The starting design is a 74-residue minibinder that lays its second helix across a helix-turn-helix transcriptional regulator from the Terrabacteria group.

Target sequence: MAATSKNAARTTTAAHVKNPSPCLASADPSVTGSGCALRRVLDAVGGKWKILLIVALSQADELRYGELRRLVFGITNTMLAASLRELEADGLVLRTQYAEMPVRVEYSLTPQARELVPILMQLRDWGEKNL

Starting binder: SKKKKKKEKKAFKLAREHFYIYLEQNKGKVTLEEARDKYNELVEIFFHDLGLEVVYTEEEFEKAKKILEKFRSQ

That helix, including Glu41, Glu44, Ile45 and His48, faces a surface formed by target Tyr65, Val103, Val105 and several arginines. From the binder's first helix, His18 and Ile21 rest against the target's Met101–Val103 loop, while binder loop residues Val54 and Tyr56 meet the target helix bearing Asn77 and Ala81.

All structures and binding outcomes here are computer predictions, not measurements. Each mutant is built on the best design so far, called the template, and its replacements are kept only if it improves on that template.

## Glu41Gln

Binder Glu41 rests against target Tyr65. Taken alone, Glu41Gln is predicted to loosen binding. Glutamine keeps that contact and adds a hydrogen bond to the backbone of target Val105, so the contacts do not explain the decline. Losing a negative charge near the target's arginines may matter.

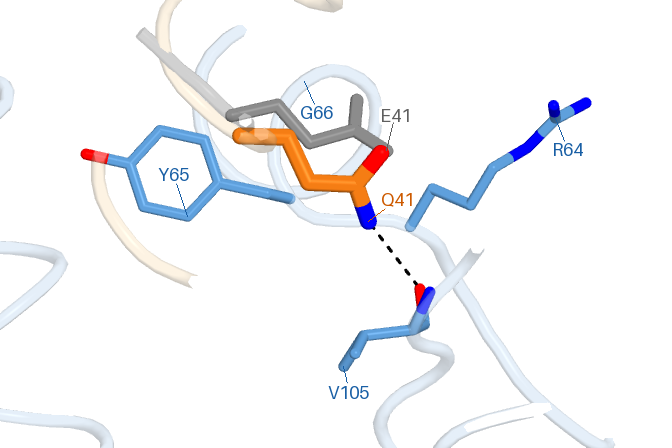
Glu41Gln near target Arg64, Tyr65 and Val105, with the old side chain gray, the new one orange and target residues blue. Throughout, dashed lines are the polar contacts of just the one model drawn; the text counts only contacts that most of the models share.

## Glu41Ile/Ile45Trp/His48Gln

Binder Glu41 touches target Tyr65, Ile45 lies against target Val103 and Val105, and His48 meets target Arg85, Glu88 and Arg95. This mutant binds far worse in the prediction and has no reliable placement. Tryptophan may be too bulky for the valine patch, though any of the replacements could contribute.

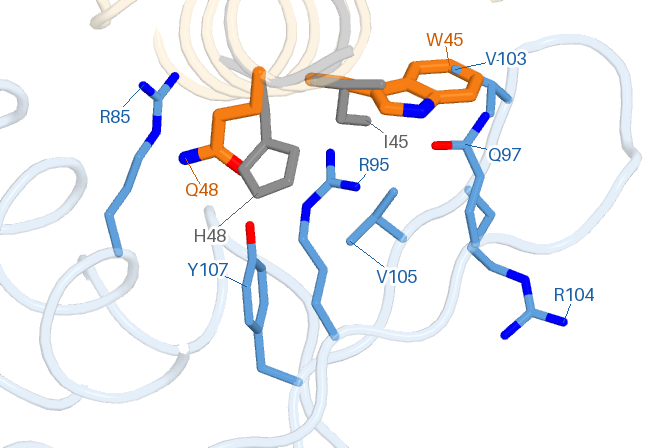
Ile45Trp and His48Gln laid onto the template's pose, near target Arg85, Arg95, Val103 and Val105.

## His18Ile/Leu42Ser

Binder His18 nestles against the target's Met101–Val103 loop and hydrogen-bonds to the Val103 backbone, while binder Leu42 only grazes that valine. This mutant is expected to bind far less avidly than the template. Its position on the target is uncertain. One possible cause is that isoleucine's side chain cannot supply the hydrogen bond.

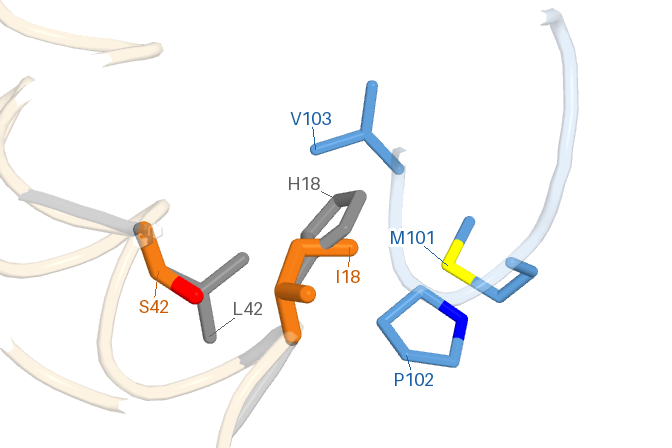
His18Ile/Leu42Ser overlaid on the template's pose beside target Met101, Pro102 and Val103.

## Asn40Phe/Ile45Met

Binder Asn40 touches target Asn77. Binder Ile45 covers the target's two valines, and its backbone hydrogen-bonds to target Arg95. Together, the replacements are predicted to weaken binding greatly. Phenylalanine adds contact with target Tyr65, but binder Tyr56 loses its hydrogen bond to that residue. Methionine keeps the valines but lacks the backbone bond. The extra packing may not repay these losses.

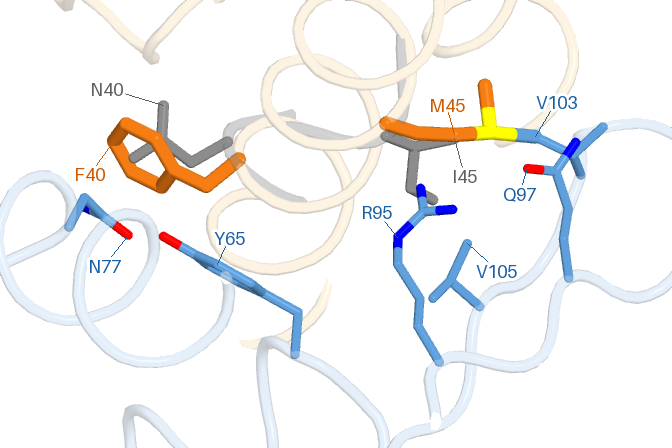
Asn40Phe/Ile45Met with target Tyr65, Asn77, Arg95, Val103 and Val105.

## His18Asn

Binder His18, which touches target Met101, Pro102 and Val103, becomes a smaller polar residue. The modelled mutant binds about as well as the template and is not kept. Asparagine packs only against Pro102 but preserves the hydrogen bond to the Val103 backbone, suggesting that this bond matters more than the ring.

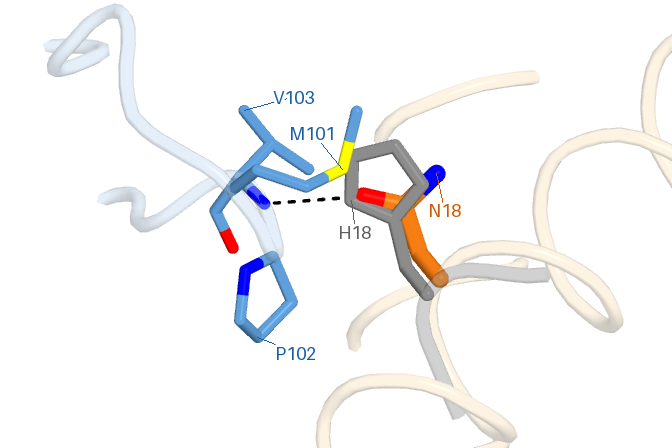
His18Asn beside target Met101, Pro102 and Val103.

## Asp49His

Binder Asp49 forms a salt bridge with target Arg95. By prediction, the histidine mutant should bind much as the template does. Histidine finds no lasting contact with the target, so the salt bridge appears dispensable.

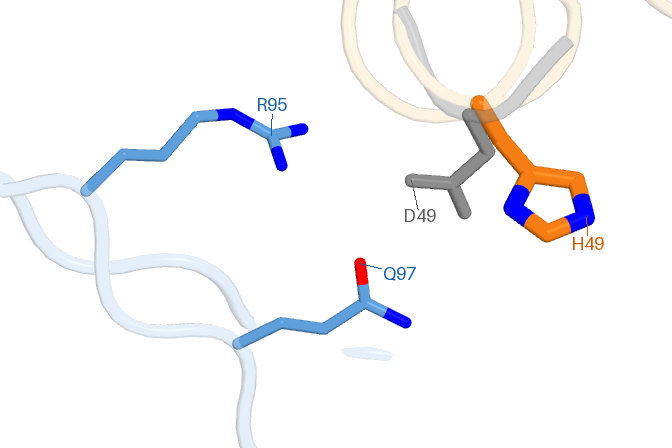
Asp49His near target Arg95 and Gln97.

## His18Phe

Binder His18, hydrogen-bonded to the backbone of target Val103, is exchanged for a nonpolar ring. On its own, this replacement is predicted to make binding far weaker. No dependable bound arrangement emerges. Phenylalanine cannot make the bond that histidine and asparagine share, which probably accounts for the difference, although its size may also count.

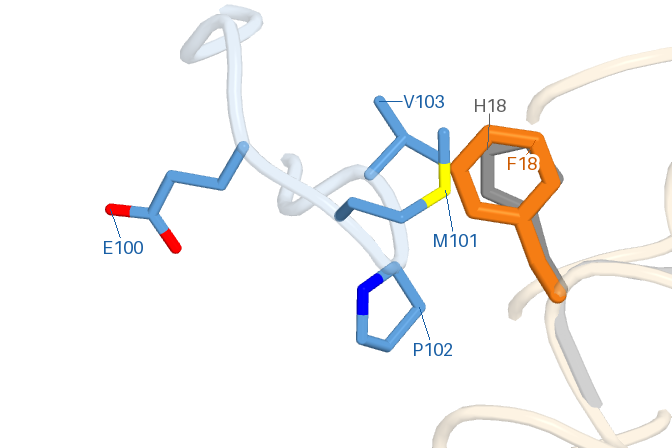
His18Phe placed on the template's pose by target Glu100, Met101, Pro102 and Val103.

## His48Tyr

Binder His48 lies against target Arg85 and Arg95 and hydrogen-bonds to target Glu88. The His48Tyr mutant binds better in the prediction and becomes the template. Tyrosine retains those interactions and also packs against Glu88, while binder Ile45 picks up target Arg104. The larger ring likely suits the arginines' flat charged groups, with a hydroxyl available for the glutamate.

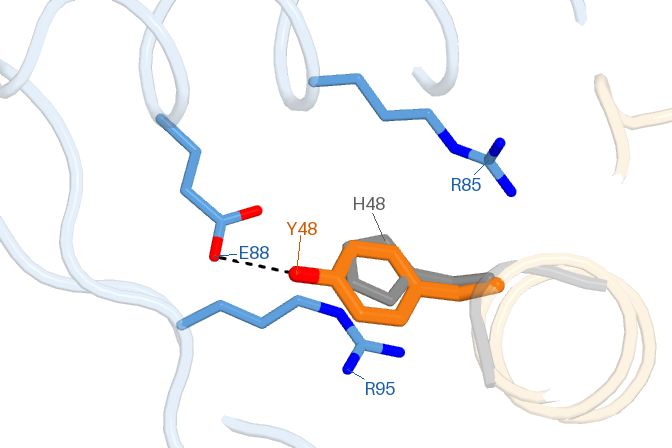
His48Tyr among target Arg85, Glu88 and Arg95.

## Asn40Tyr/Glu44Ser/Tyr56Val

Binder Asn40 touches target Asn77, Glu44 engages target Tyr65, Arg95 and Tyr107, and Tyr56 meets target Tyr65, Asn77 and Thr78. This mutant is expected to bind less avidly than the template. The new tyrosine still touches Asn77, but serine keeps only Tyr65 and valine has no steady partner. The two shortened side chains plausibly cost the most.

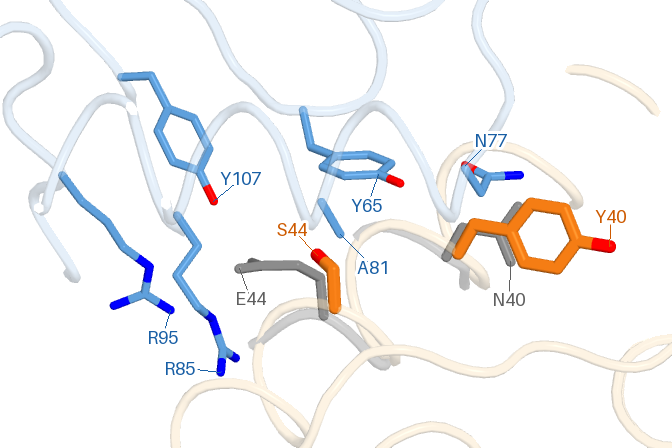
Asn40Tyr and Glu44Ser with target Tyr65, Asn77, Arg95 and Tyr107.

## Ile45Lys

Binder Ile45 now sits against target Val103, Arg104 and Val105. Lysine here is predicted to loosen binding sharply. It keeps both valines and hydrogen-bonds to target Gln97, but binder His18 loses its hold on Val103. A positive charge probably fits poorly on a nonpolar patch bordered by arginines.

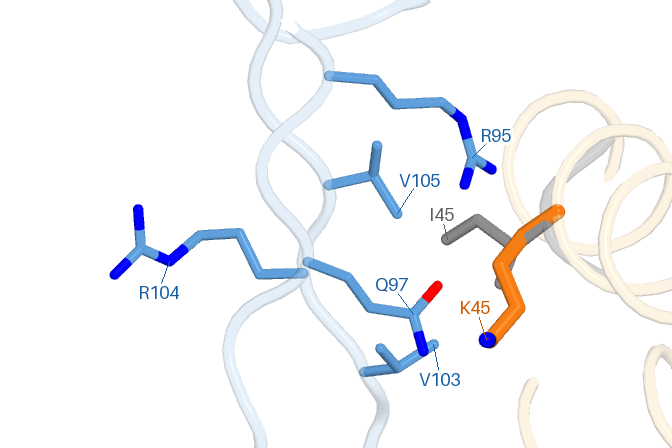
Ile45Lys with target Gln97, Val103, Arg104 and Val105.

## His18Asn/Tyr22Trp/Glu44Phe

Binder His18 holds the target loop, and Tyr22 brushes target Pro102. Binder Glu44 has a salt bridge to target Arg95 and a hydrogen bond to target Tyr107. The modelled mutant binds far worse. Tryptophan settles on Pro102, and phenylalanine trades both polar links for broader packing that reaches target Ala81 and Leu84. Since His18Asn alone changes little, suspicion falls on the new aromatics.

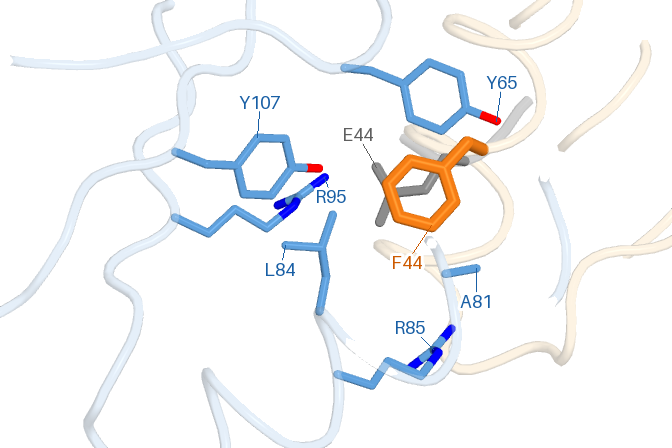
Glu44Phe with target Tyr65, Ala81, Leu84 and Tyr107.

## Tyr48Glu/Leu52Arg

Binder Tyr48 contacts target Arg85, Glu88 and Arg95, and the backbone of binder Leu52 hydrogen-bonds to Arg85. This mutant is expected to bind far less avidly. The backbone bond survives, and glutamate gains a salt bridge to Arg85, but it also sits close to Glu88. Repulsion and the missing ring may outweigh the gain.

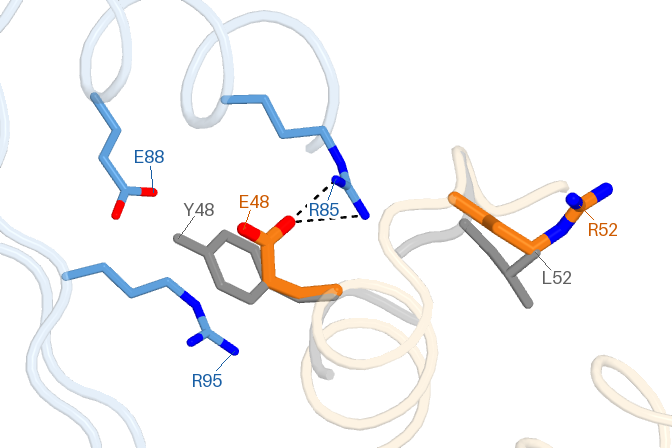
Tyr48Glu/Leu52Arg near target Arg85, Glu88 and Arg95.

## Phe46Val/Val54Glu

Binder Phe46 leans on target Val103, and Val54 on target Ala81. The pair of replacements is predicted to reduce affinity. Glutamate keeps Ala81 and forms a salt bridge with target Arg85, whereas the new valine falls out of steady contact. Lost cover over Val103 may be the cause.

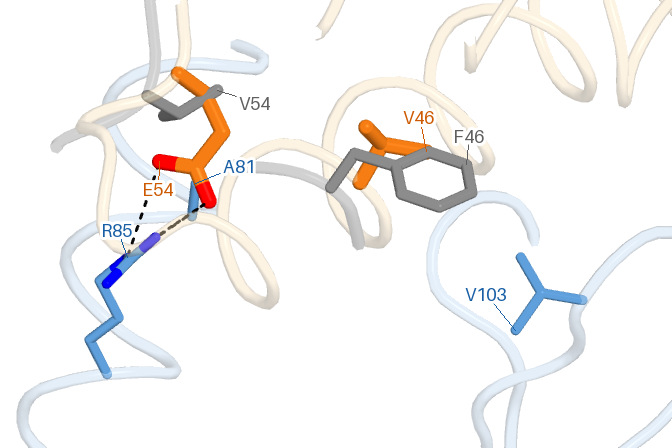
Phe46Val/Val54Glu with target Ala81, Arg85 and Val103.

## Ile45Phe/Asp49Ile

Binder Ile45 spans target Val103 to Val105, while Asp49 only skims target Gln97 in this template. The mutant binds far worse in the calculation. Phenylalanine reaches Gln97 and both valines, the new isoleucine has no stable contact, and binder His18 loses its bond to Val103. The bulky ring may shift the binder against the target loop.

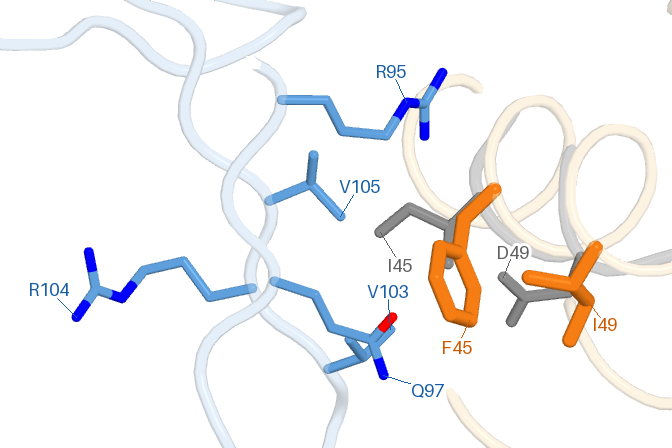
Ile45Phe/Asp49Ile near target Arg95, Gln97, Val103 and Val105.

## Asn40Tyr/Glu44Tyr/Val54Leu

Binder Asn40 and Val54 touch target Asn77 and Ala81 respectively, and Glu44 bonds with target Arg95 and Tyr107. By prediction, this mutant should bind less avidly than the template. Binder Tyr40 keeps Asn77 and Leu54 now reaches it too, while Tyr44 lies on target Tyr65 and Ala81 without the glutamate's polar links. Again, added packing seems a poor substitute for them.

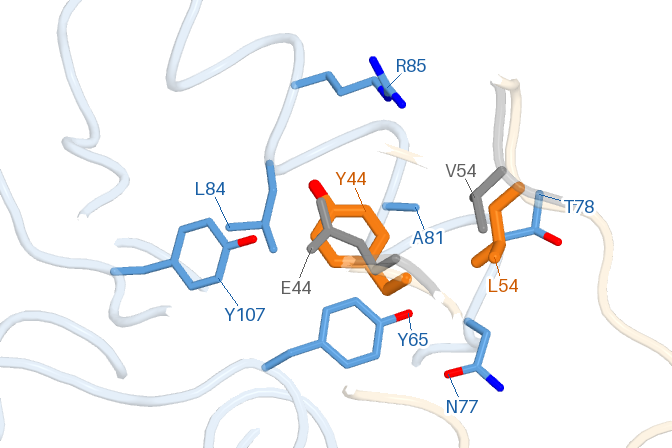
Glu44Tyr and Val54Leu with target Tyr65, Asn77, Ala81 and Tyr107.

## Asp37Asn/Glu44Lys

Binder Asp37 forms salt bridges with target Arg69 and Arg70, as Glu44 does with target Arg95. These replacements are predicted to leave binding far weaker, and the binder has no trustworthy placement. Removing two acids and adding a lysine likely spoils the charge match with this arginine-rich surface.

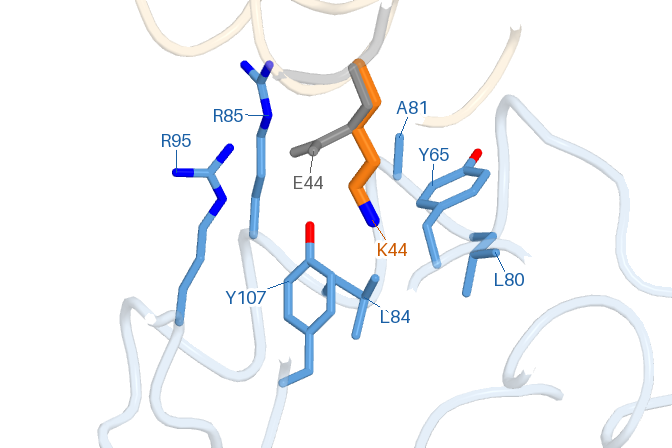
Glu44Lys superimposed on the template's pose near target Tyr65, Arg85, Arg95 and Tyr107.

## Phe47Tyr/Tyr56Phe

Binder Phe47 scarcely reaches target Arg85. Binder Tyr56 hydrogen-bonds to target Tyr65 and rests on target Asn77 and Thr78. The modelled mutant binds about as well, so the template stays. Binder Tyr47 remains peripheral, while Phe56 keeps Asn77 and bonds to Thr78 through its own backbone. The hydroxyl at position 56 appears optional.

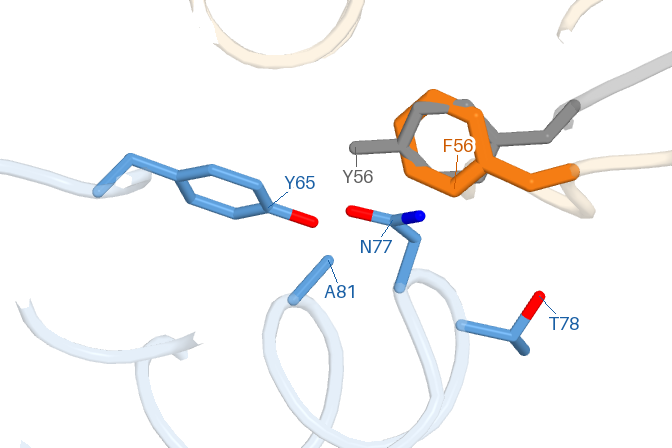
Tyr56Phe with target Tyr65, Asn77 and Thr78.

## Leu42Tyr/Val54Pro

Binder Leu42 makes glancing contact with target Val103, and Val54 sits on target Ala81. This mutant is expected to bind more avidly and becomes the template. Tyrosine covers target Pro102 and Val103, proline keeps Ala81, and binder Glu41 gains a hydrogen bond to the backbone of target Gly66. Fuller packing or a stiffer binder loop could be responsible, as neither replacement is tested alone.

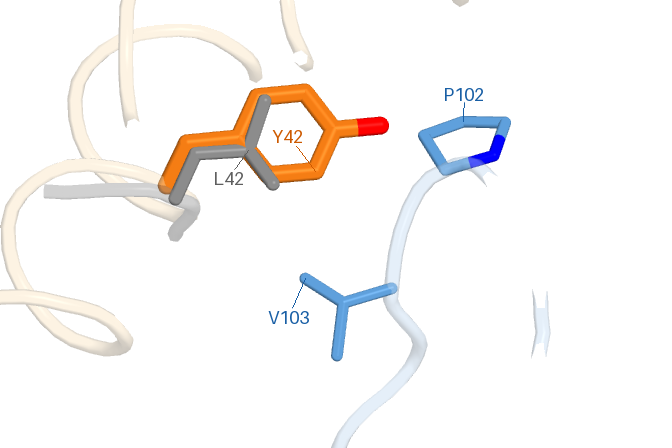
Leu42Tyr beside target Pro102 and Val103.

## His18Asn/Asp49Asn/Tyr56Phe

In this template, binder His18 bonds to the backbone of target Val103, Asp49 pairs with target Arg95, and Tyr56 bonds to target Tyr65. The mutant is predicted to bind more tightly, and its replacements are kept. Binder Asn18 preserves the backbone bond, Asn49 hydrogen-bonds to target Arg95 and Gln97, and Phe56 stays on target Asn77 and Thr78. Asp49Asn is a tempting explanation, since the other two appear in earlier neutral mutants, but the template has changed and its share cannot be separated.

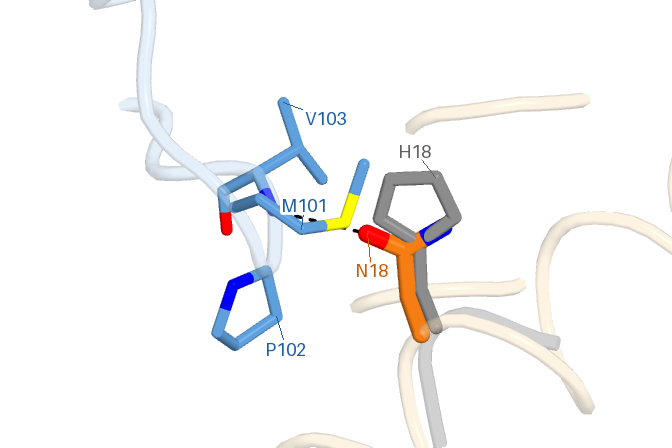
His18Asn with target Met101, Pro102 and Val103.

## What this target wants

The best design carries His18Asn/Leu42Tyr/His48Tyr/Asp49Asn/Val54Pro/Tyr56Phe. It is predicted to bind far better than the starting design, with a confidently modelled interface.

Final binder: SKKKKKKEKKAFKLARENFYIYLEQNKGKVTLEEARDKYNEYVEIFFYNLGLEPVFTEEEFEKAKKILEKFRSQ

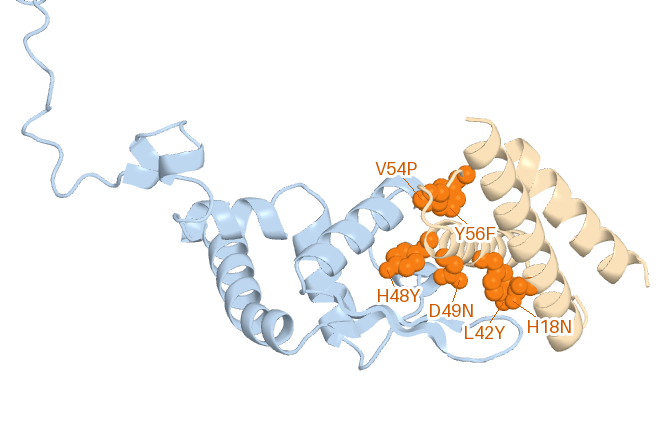
The final complex, with the target pale blue, the binder pale orange and side chains that differ from the start as orange spheres.

At the target's Met101–Val105 stretch, the predictions favor a hydrogen-bonding histidine or asparagine at binder position 18, isoleucine at 45 and, less certainly, aromatic rings at 42 and 46. Along the binder's second helix, they favor acids at 37, 41 and 44, with tyrosine at 48 to meet target Arg85, Glu88 and Arg95. Binder position 49 needs no charge, while proline at 54 and either tyrosine or phenylalanine at 56 suit the target helix around Asn77 and Ala81.

The predictions argue against nonpolar side chains at binder position 18 and lysine at 45. Mutants with several replacements also caution against longer or bulkier residues at 45, giving up the glutamate at 44, and placing an acid at 48 beside target Glu88.